# Replacements in an antibody Fv against an AMMECR1 domain

The binder, an antibody Fv, covers a surface of helices, strands and loops on an AMMECR1 domain-containing protein from Candidatus Marsarchaeota group 2. Aromatic and methionine side chains lie there among charged groups and exposed backbone.

Target sequence: MGIELARYAKRKVASALGQRVDATPIIVEGRSVDGAFVTITIENNLRGCMGYVGVRQPLLKAVERAAMAAAFEDPRFPPLRSGELPLSVFEVTLLGPLRPLASRAPQELAASIQLGVHGLLVRRMGFSGLLLPQVAVEYGWGASEFLSQTCLKAGLPEDCWCQPDTEVYLFEGKWFSESG

Starting binder: VH: EVQLVESGGGLVQPGGSLRLSCAASGFIFEYYYMNWVRQAPGKGLEWVGEIETKYQGATTHYAESVKGRFTISRDDSKNSLYLQMNSLKTEDTAVYYCARIYRLGMGVYINSGLKEPWGQGTTVTVSS VL: DIVMTQTPLSLSVTPGQPASISCKSSQSLKNPLGINWLNWVLQKPGQSPQRLIYEAKYRDSGVPDRFSGSGSGTDFTLKISRVEAEDVGVYYCMQTFDPPTFGQGTKLEIK

All structures and outcomes here are computed predictions, untested by experiment. Binder residues are marked heavy or light, and numbering is sequential along each chain.

## 1. Heavy Y33K

With heavy Y33K, predicted binding goes down sharply. This CDR-H1 tyrosine only grazes target Arg65, yet the variant cannot be placed reliably on the target. Repulsion between lysine and arginine may contribute, as may the loss of a ring that supports the binder's loops. The starting design remains the current lead.

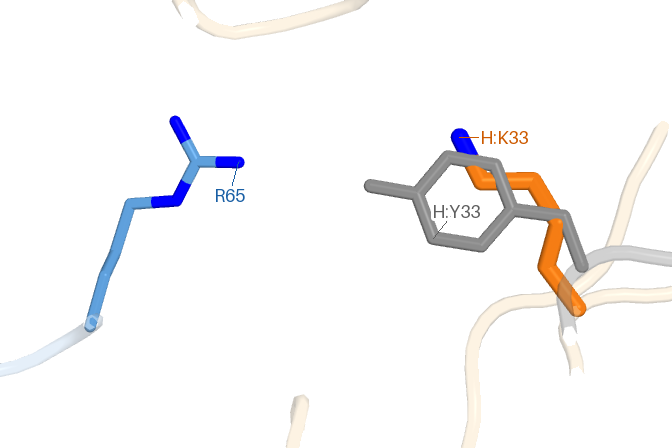
Heavy Y33K is overlaid on the earlier pose, with the old side chain gray, the new one orange and target Arg65 blue. Each close-up shows one of several predicted models, with close polar atoms joined by dashes; the discussion ignores those that don't recur across predictions.

## 2. Light Y54N

With light Y54N, the binder's modelled hold loosens greatly. The framework tyrosine rests against target Met125 and hydrogen bonds to its backbone. Asparagine is polar too, but probably too short to do both jobs. The variant has no dependable pose, and tyrosine stays.

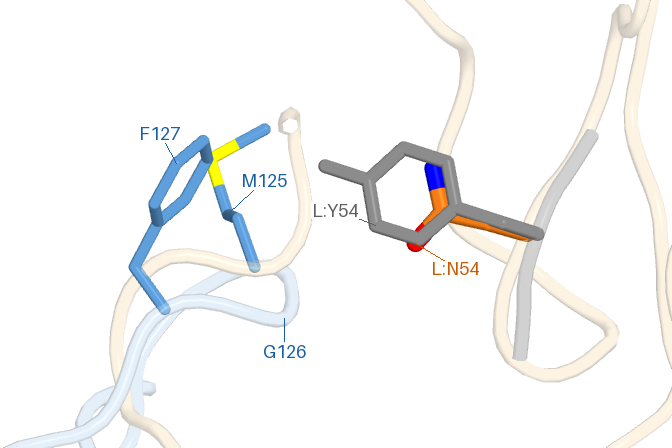
Light Y54N is overlaid on the earlier pose beside target Met125, Gly126 and Phe127.

## 3. Heavy Y109W

Modelling suggests that, upon heavy Y109W, the binder gains affinity. In CDR-H3, tyrosine packs against target Met50 and Lys153 and hydrogen bonds to the lysine. Tryptophan gives up the bond, keeps the packing and also reaches target Pro75 and Arg76. Its broader ring apparently more than repays the loss, and this variant becomes the current lead.

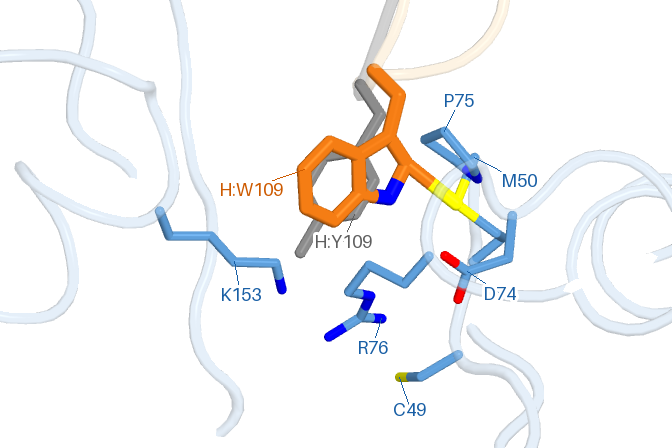
Heavy Y109W is shown with target Met50, Pro75, Arg76 and Lys153.

## 4. Heavy Y55V, heavy N111L and light P32A

The variant combining heavy Y55V, heavy N111L and light P32A is predicted to bind far less strongly than the current lead. In the starting complex, heavy Tyr55 lies against target Phe72 and Glu73, heavy Asn111 meets target Phe127 and bonds to the Ser128 backbone, and light Pro32 touches target Gly54. The variant's pose is uncertain, no single replacement can be blamed, and none is kept.

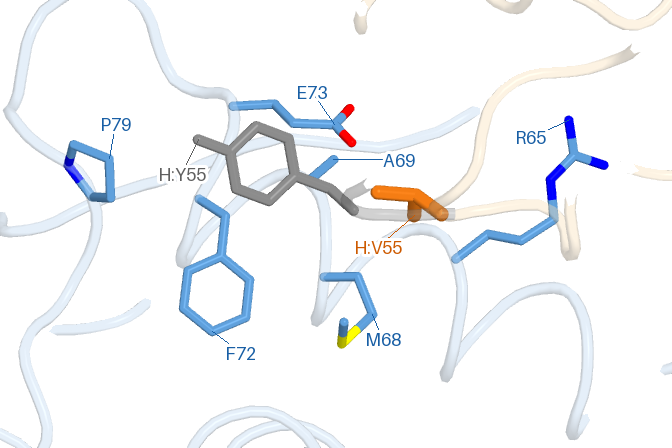
Heavy Y55V is shown near target Met68, Phe72 and Glu73.

## 5. Light I35E

Under light I35E, interaction with the target is expected to be strongly disfavoured. The CDR-L1 isoleucine leans on target Arg123. Glutamate might seem a natural partner, but yields no trustworthy pose. Light Glu55 already pairs with that arginine in the starting complex, so a second acid may crowd like charges while removing nonpolar support. Isoleucine stays.

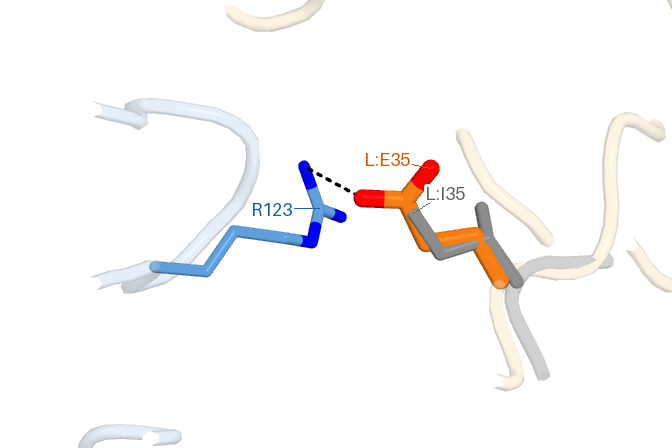
Light I35E is shown beside target Arg123.

## 6. Heavy G105L

With heavy G105L, computed binding goes down. The backbone of this CDR-H3 glycine hydrogen bonds to target Arg65, whereas leucine instead contacts target Val55. Glycine may permit a loop shape that a bulky side chain disturbs, and it is retained.

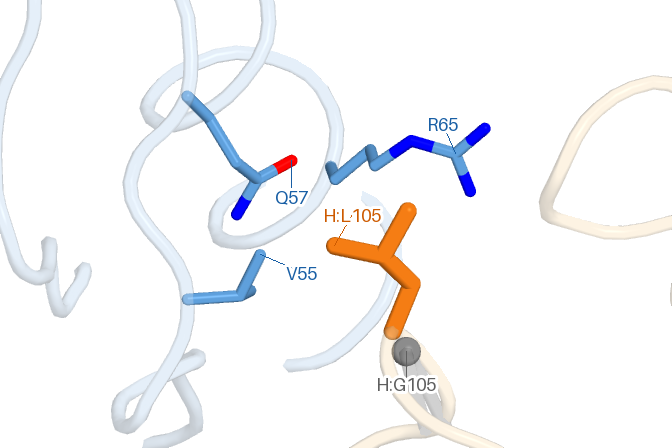
Heavy G105L is shown with target Val55, Gln57 and Arg65.

## 7. Heavy Y31I

With heavy Y31I, the predicted hold on the target tightens. Both side chains sit against target Glu73 and Pro75 from CDR-H1, so the local contacts do not explain the gain. Elsewhere, heavy Val108 picks up a contact with target Val53. This variant becomes the current lead.

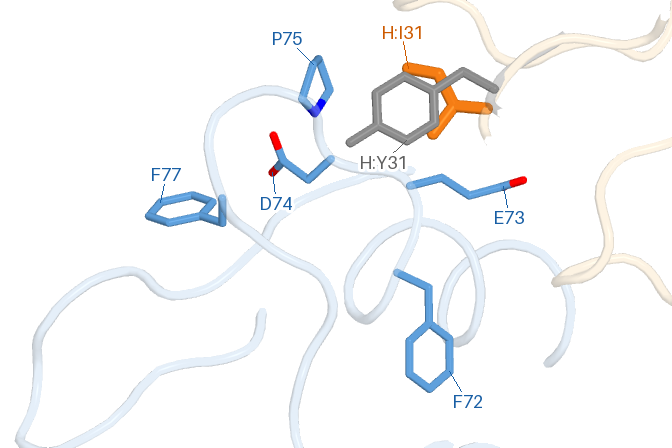
Heavy Y31I is shown with target Phe72, Glu73 and Pro75.

## 8. Heavy E30R

Modelling suggests that heavy E30R brings a large gain in affinity. Glutamate at this CDR-H1 position merely brushes target Pro79. Arginine packs against that proline and hydrogen bonds to the backbone of target Phe72 and Phe77, plausibly because it offers carbonyl oxygens the donors that glutamate lacks.

Elsewhere, heavy Tyr55 trades target Glu73 for Met68, heavy Gln56 loses a bond to target Glu73, and heavy Val108 leaves target Val53. The arginine joins the current lead.

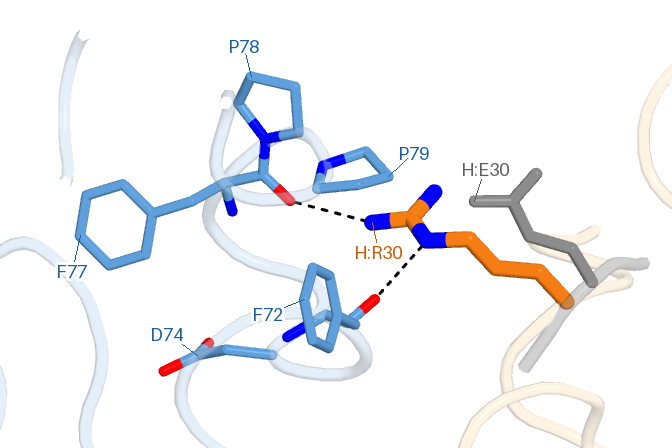
Heavy E30R is shown with target Phe72, Phe77 and Pro79.

## 9. Heavy Q56R

The heavy Q56R variant seems, in the model, to bind less strongly than the current lead. The CDR-H2 glutamine lies along target Arg65 and bonds to its backbone. Arginine bonds to target Tyr52 instead, but brings positive charge close to Arg65, which also loses its bond to heavy Gly105. Repulsion likely adds to the cost of those lost bonds. Glutamine stays.

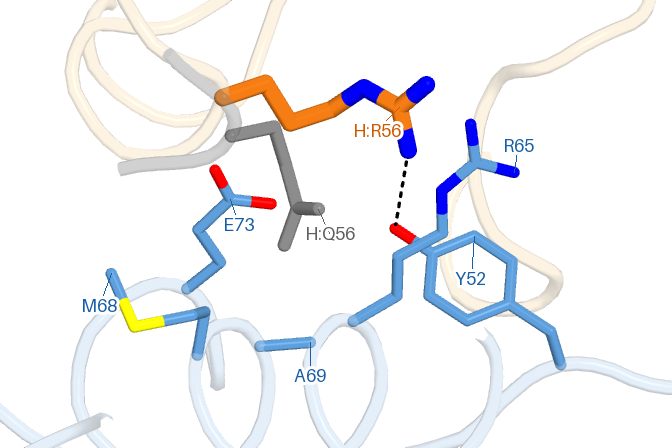
Heavy Q56R is shown with target Tyr52 and Arg65.

## 10. Heavy L114Q

Under heavy L114Q, predicted interaction is essentially unaffected. The CDR-H3 leucine rests on target Phe127, which glutamine hardly reaches, suggesting that this packing contributes little. The current lead keeps leucine.

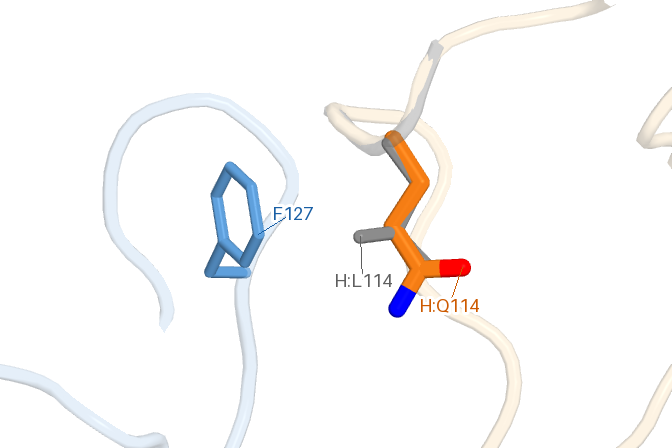
Heavy L114Q is shown beside target Phe127.

## 11. Heavy Y55N

With heavy Y55N, modelled binding falls steeply. The CDR-H2 tyrosine spans target Met68 and Phe72, while asparagine touches Phe72 and Glu73 and misses the methionine. A small amide is probably a poor cover for this hydrophobic helical patch, and the replacement is dropped.

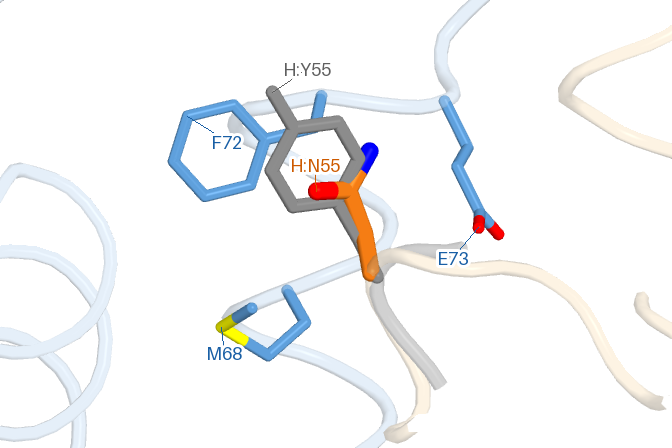
Heavy Y55N is shown with target Met68, Phe72 and Glu73.

## 12. Heavy V108Y, heavy L114E and light P32S

With heavy V108Y, heavy L114E and light P32S together, the computed hold tightens. Heavy Val108 has no stable target contact, whereas tyrosine reaches from CDR-H3 to Phe37, Met50 and Leu130 on the target's strands. Heavy Glu114 largely lets go of target Phe127. In CDR-L1, light Ser32 bonds to the backbone of target Gly54, which proline only skims in the preceding lead.

The added hydrophobic packing and the new bond are both plausible contributors, but neither is tested alone. All three replacements enter the current lead.

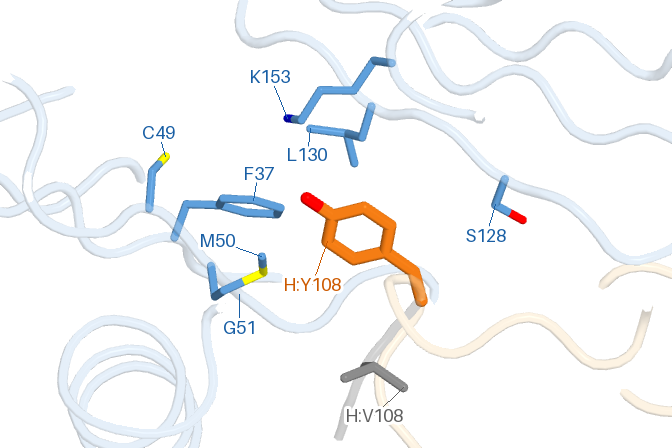
Heavy V108Y is shown with target Phe37, Met50 and Leu130, the old binder overlaid on the new pose.

## 13. Heavy S112T

Modelling suggests that, upon heavy S112T, the binder retains about the same affinity. Both residues bond to target Gly126 backbone to backbone, which probably makes an extra methyl group in CDR-H3 unimportant. Heavy Tyr108 gains a bond to target Lys153 without evident benefit. Serine stays.

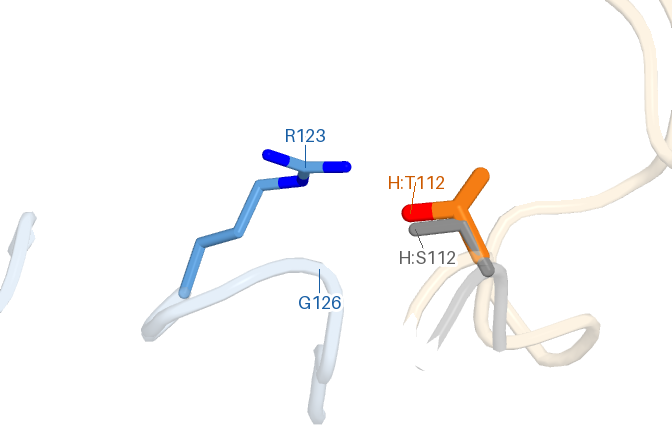
Heavy S112T is shown with target Arg123 and Gly126.

## 14. Heavy Q56L

The heavy Q56L variant is predicted to bind less strongly than the current lead. Leucine cannot reproduce glutamine's bond to the target Arg65 backbone and makes only glancing contact with Tyr52, Arg65 and Glu73. Heavy Tyr55 also slips off target Met68. Since arginine loses the same bond, the neutral amide seems to suit this position, and it is kept.

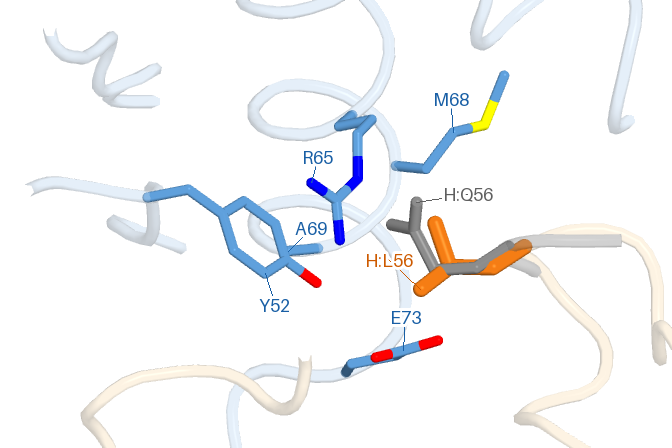
Heavy Q56L is shown with target Tyr52, Arg65 and Glu73.

## 15. Heavy R30V

Under heavy R30V, interaction is expected to be heavily disfavoured. Valine scarcely reaches target Glu73, and arginine's backbone bonds and proline packing disappear. Heavy Ile31 and Thr53 also lose packing against target Pro75 and Glu73, respectively. New contacts from heavy Tyr55 and Gln56 apparently cannot compensate, and arginine stays.

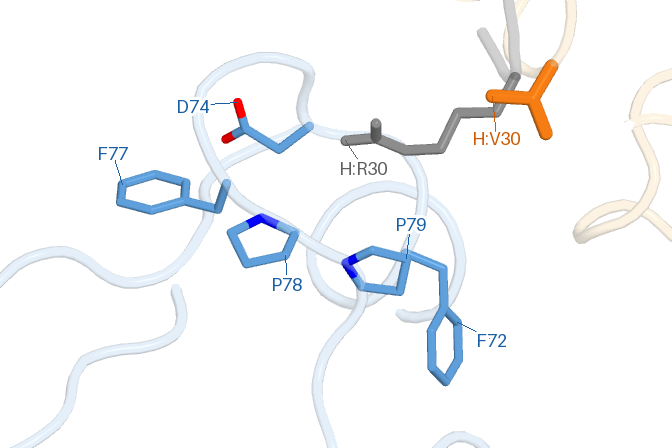
Heavy R30V is shown with target Phe72, Phe77 and Pro79.

## 16. Heavy R30L, heavy G113L and light L33V

With heavy R30L, heavy G113L and light L33V, predicted binding drops markedly. Heavy Leu30 lacks arginine's bonds to target Phe72 and Phe77. Heavy Leu113 loses glycine's backbone bond to target Gly126, and nearby heavy Asn111 releases target Phe127 and Ser128. Light Val33 still meets target Leu98 and Tyr169, adding a bond from its backbone to the latter.

The heavy replacements look the likelier causes, though their effects are not separated. The current lead stands.

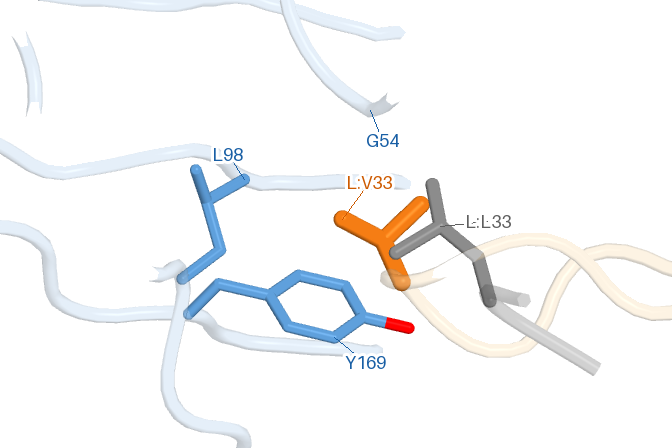
Light L33V is shown with target Gly54, Leu98 and Tyr169.

## The best design and what the target wants

Variant 12 is the best overall, with far stronger predicted binding than the start and a confidently modelled interface. It carries heavy E30R, Y31I, V108Y, Y109W and L114E, plus light P32S.

Final binder: VH: EVQLVESGGGLVQPGGSLRLSCAASGFIFRIYYMNWVRQAPGKGLEWVGEIETKYQGATTHYAESVKGRFTISRDDSKNSLYLQMNSLKTEDTAVYYCARIYRLGMGYWINSGEKEPWGQGTTVTVSS VL: DIVMTQTPLSLSVTPGQPASISCKSSQSLKNSLGINWLNWVLQKPGQSPQRLIYEAKYRDSGVPDRFSGSGSGTDFTLKISRVEAEDVGVYYCMQTFDPPTFGQGTKLEIK

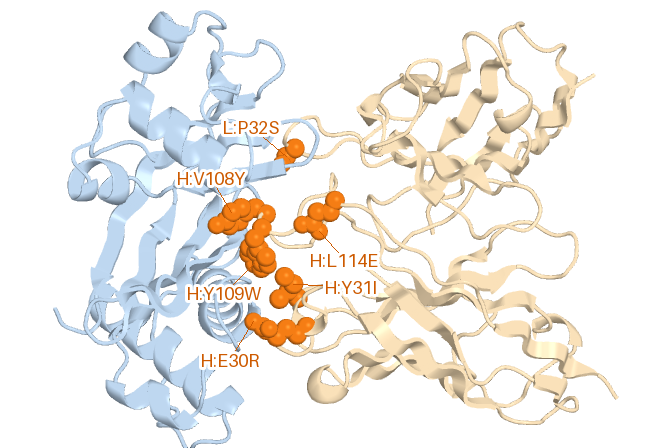
The final complex shows the target in pale blue and the binder in pale orange, with side chains that differ from the start as orange spheres.

Around the target's helical surface and adjoining loop, the predictions favour a long hydrogen bond donor, heavy Arg30, for the backbone of target Phe72 and Phe77, with nonpolar heavy Ile31 beside it. They also favour aromatic heavy Tyr55 over target Met68 and Phe72, and neutral, polar heavy Gln56 at target Arg65.

Over target Met50, they favour large rings: heavy Trp109 and possibly heavy Tyr108, which is tested only in combination. The light chain contributes nonpolar Ile35 against target Arg123 and aromatic Tyr54 against target Met125. Heavy positions 112 and 114 tolerate the replacements tried.

The predictions argue against placing positive charge near target Arg65, adding an acid at light 35, or giving up heavy Arg30 or the rings at heavy 33, heavy 55 and light 54. Bulk is also best avoided at heavy Gly105 and, less certainly, heavy Gly113, where the binder meets the target through its backbone.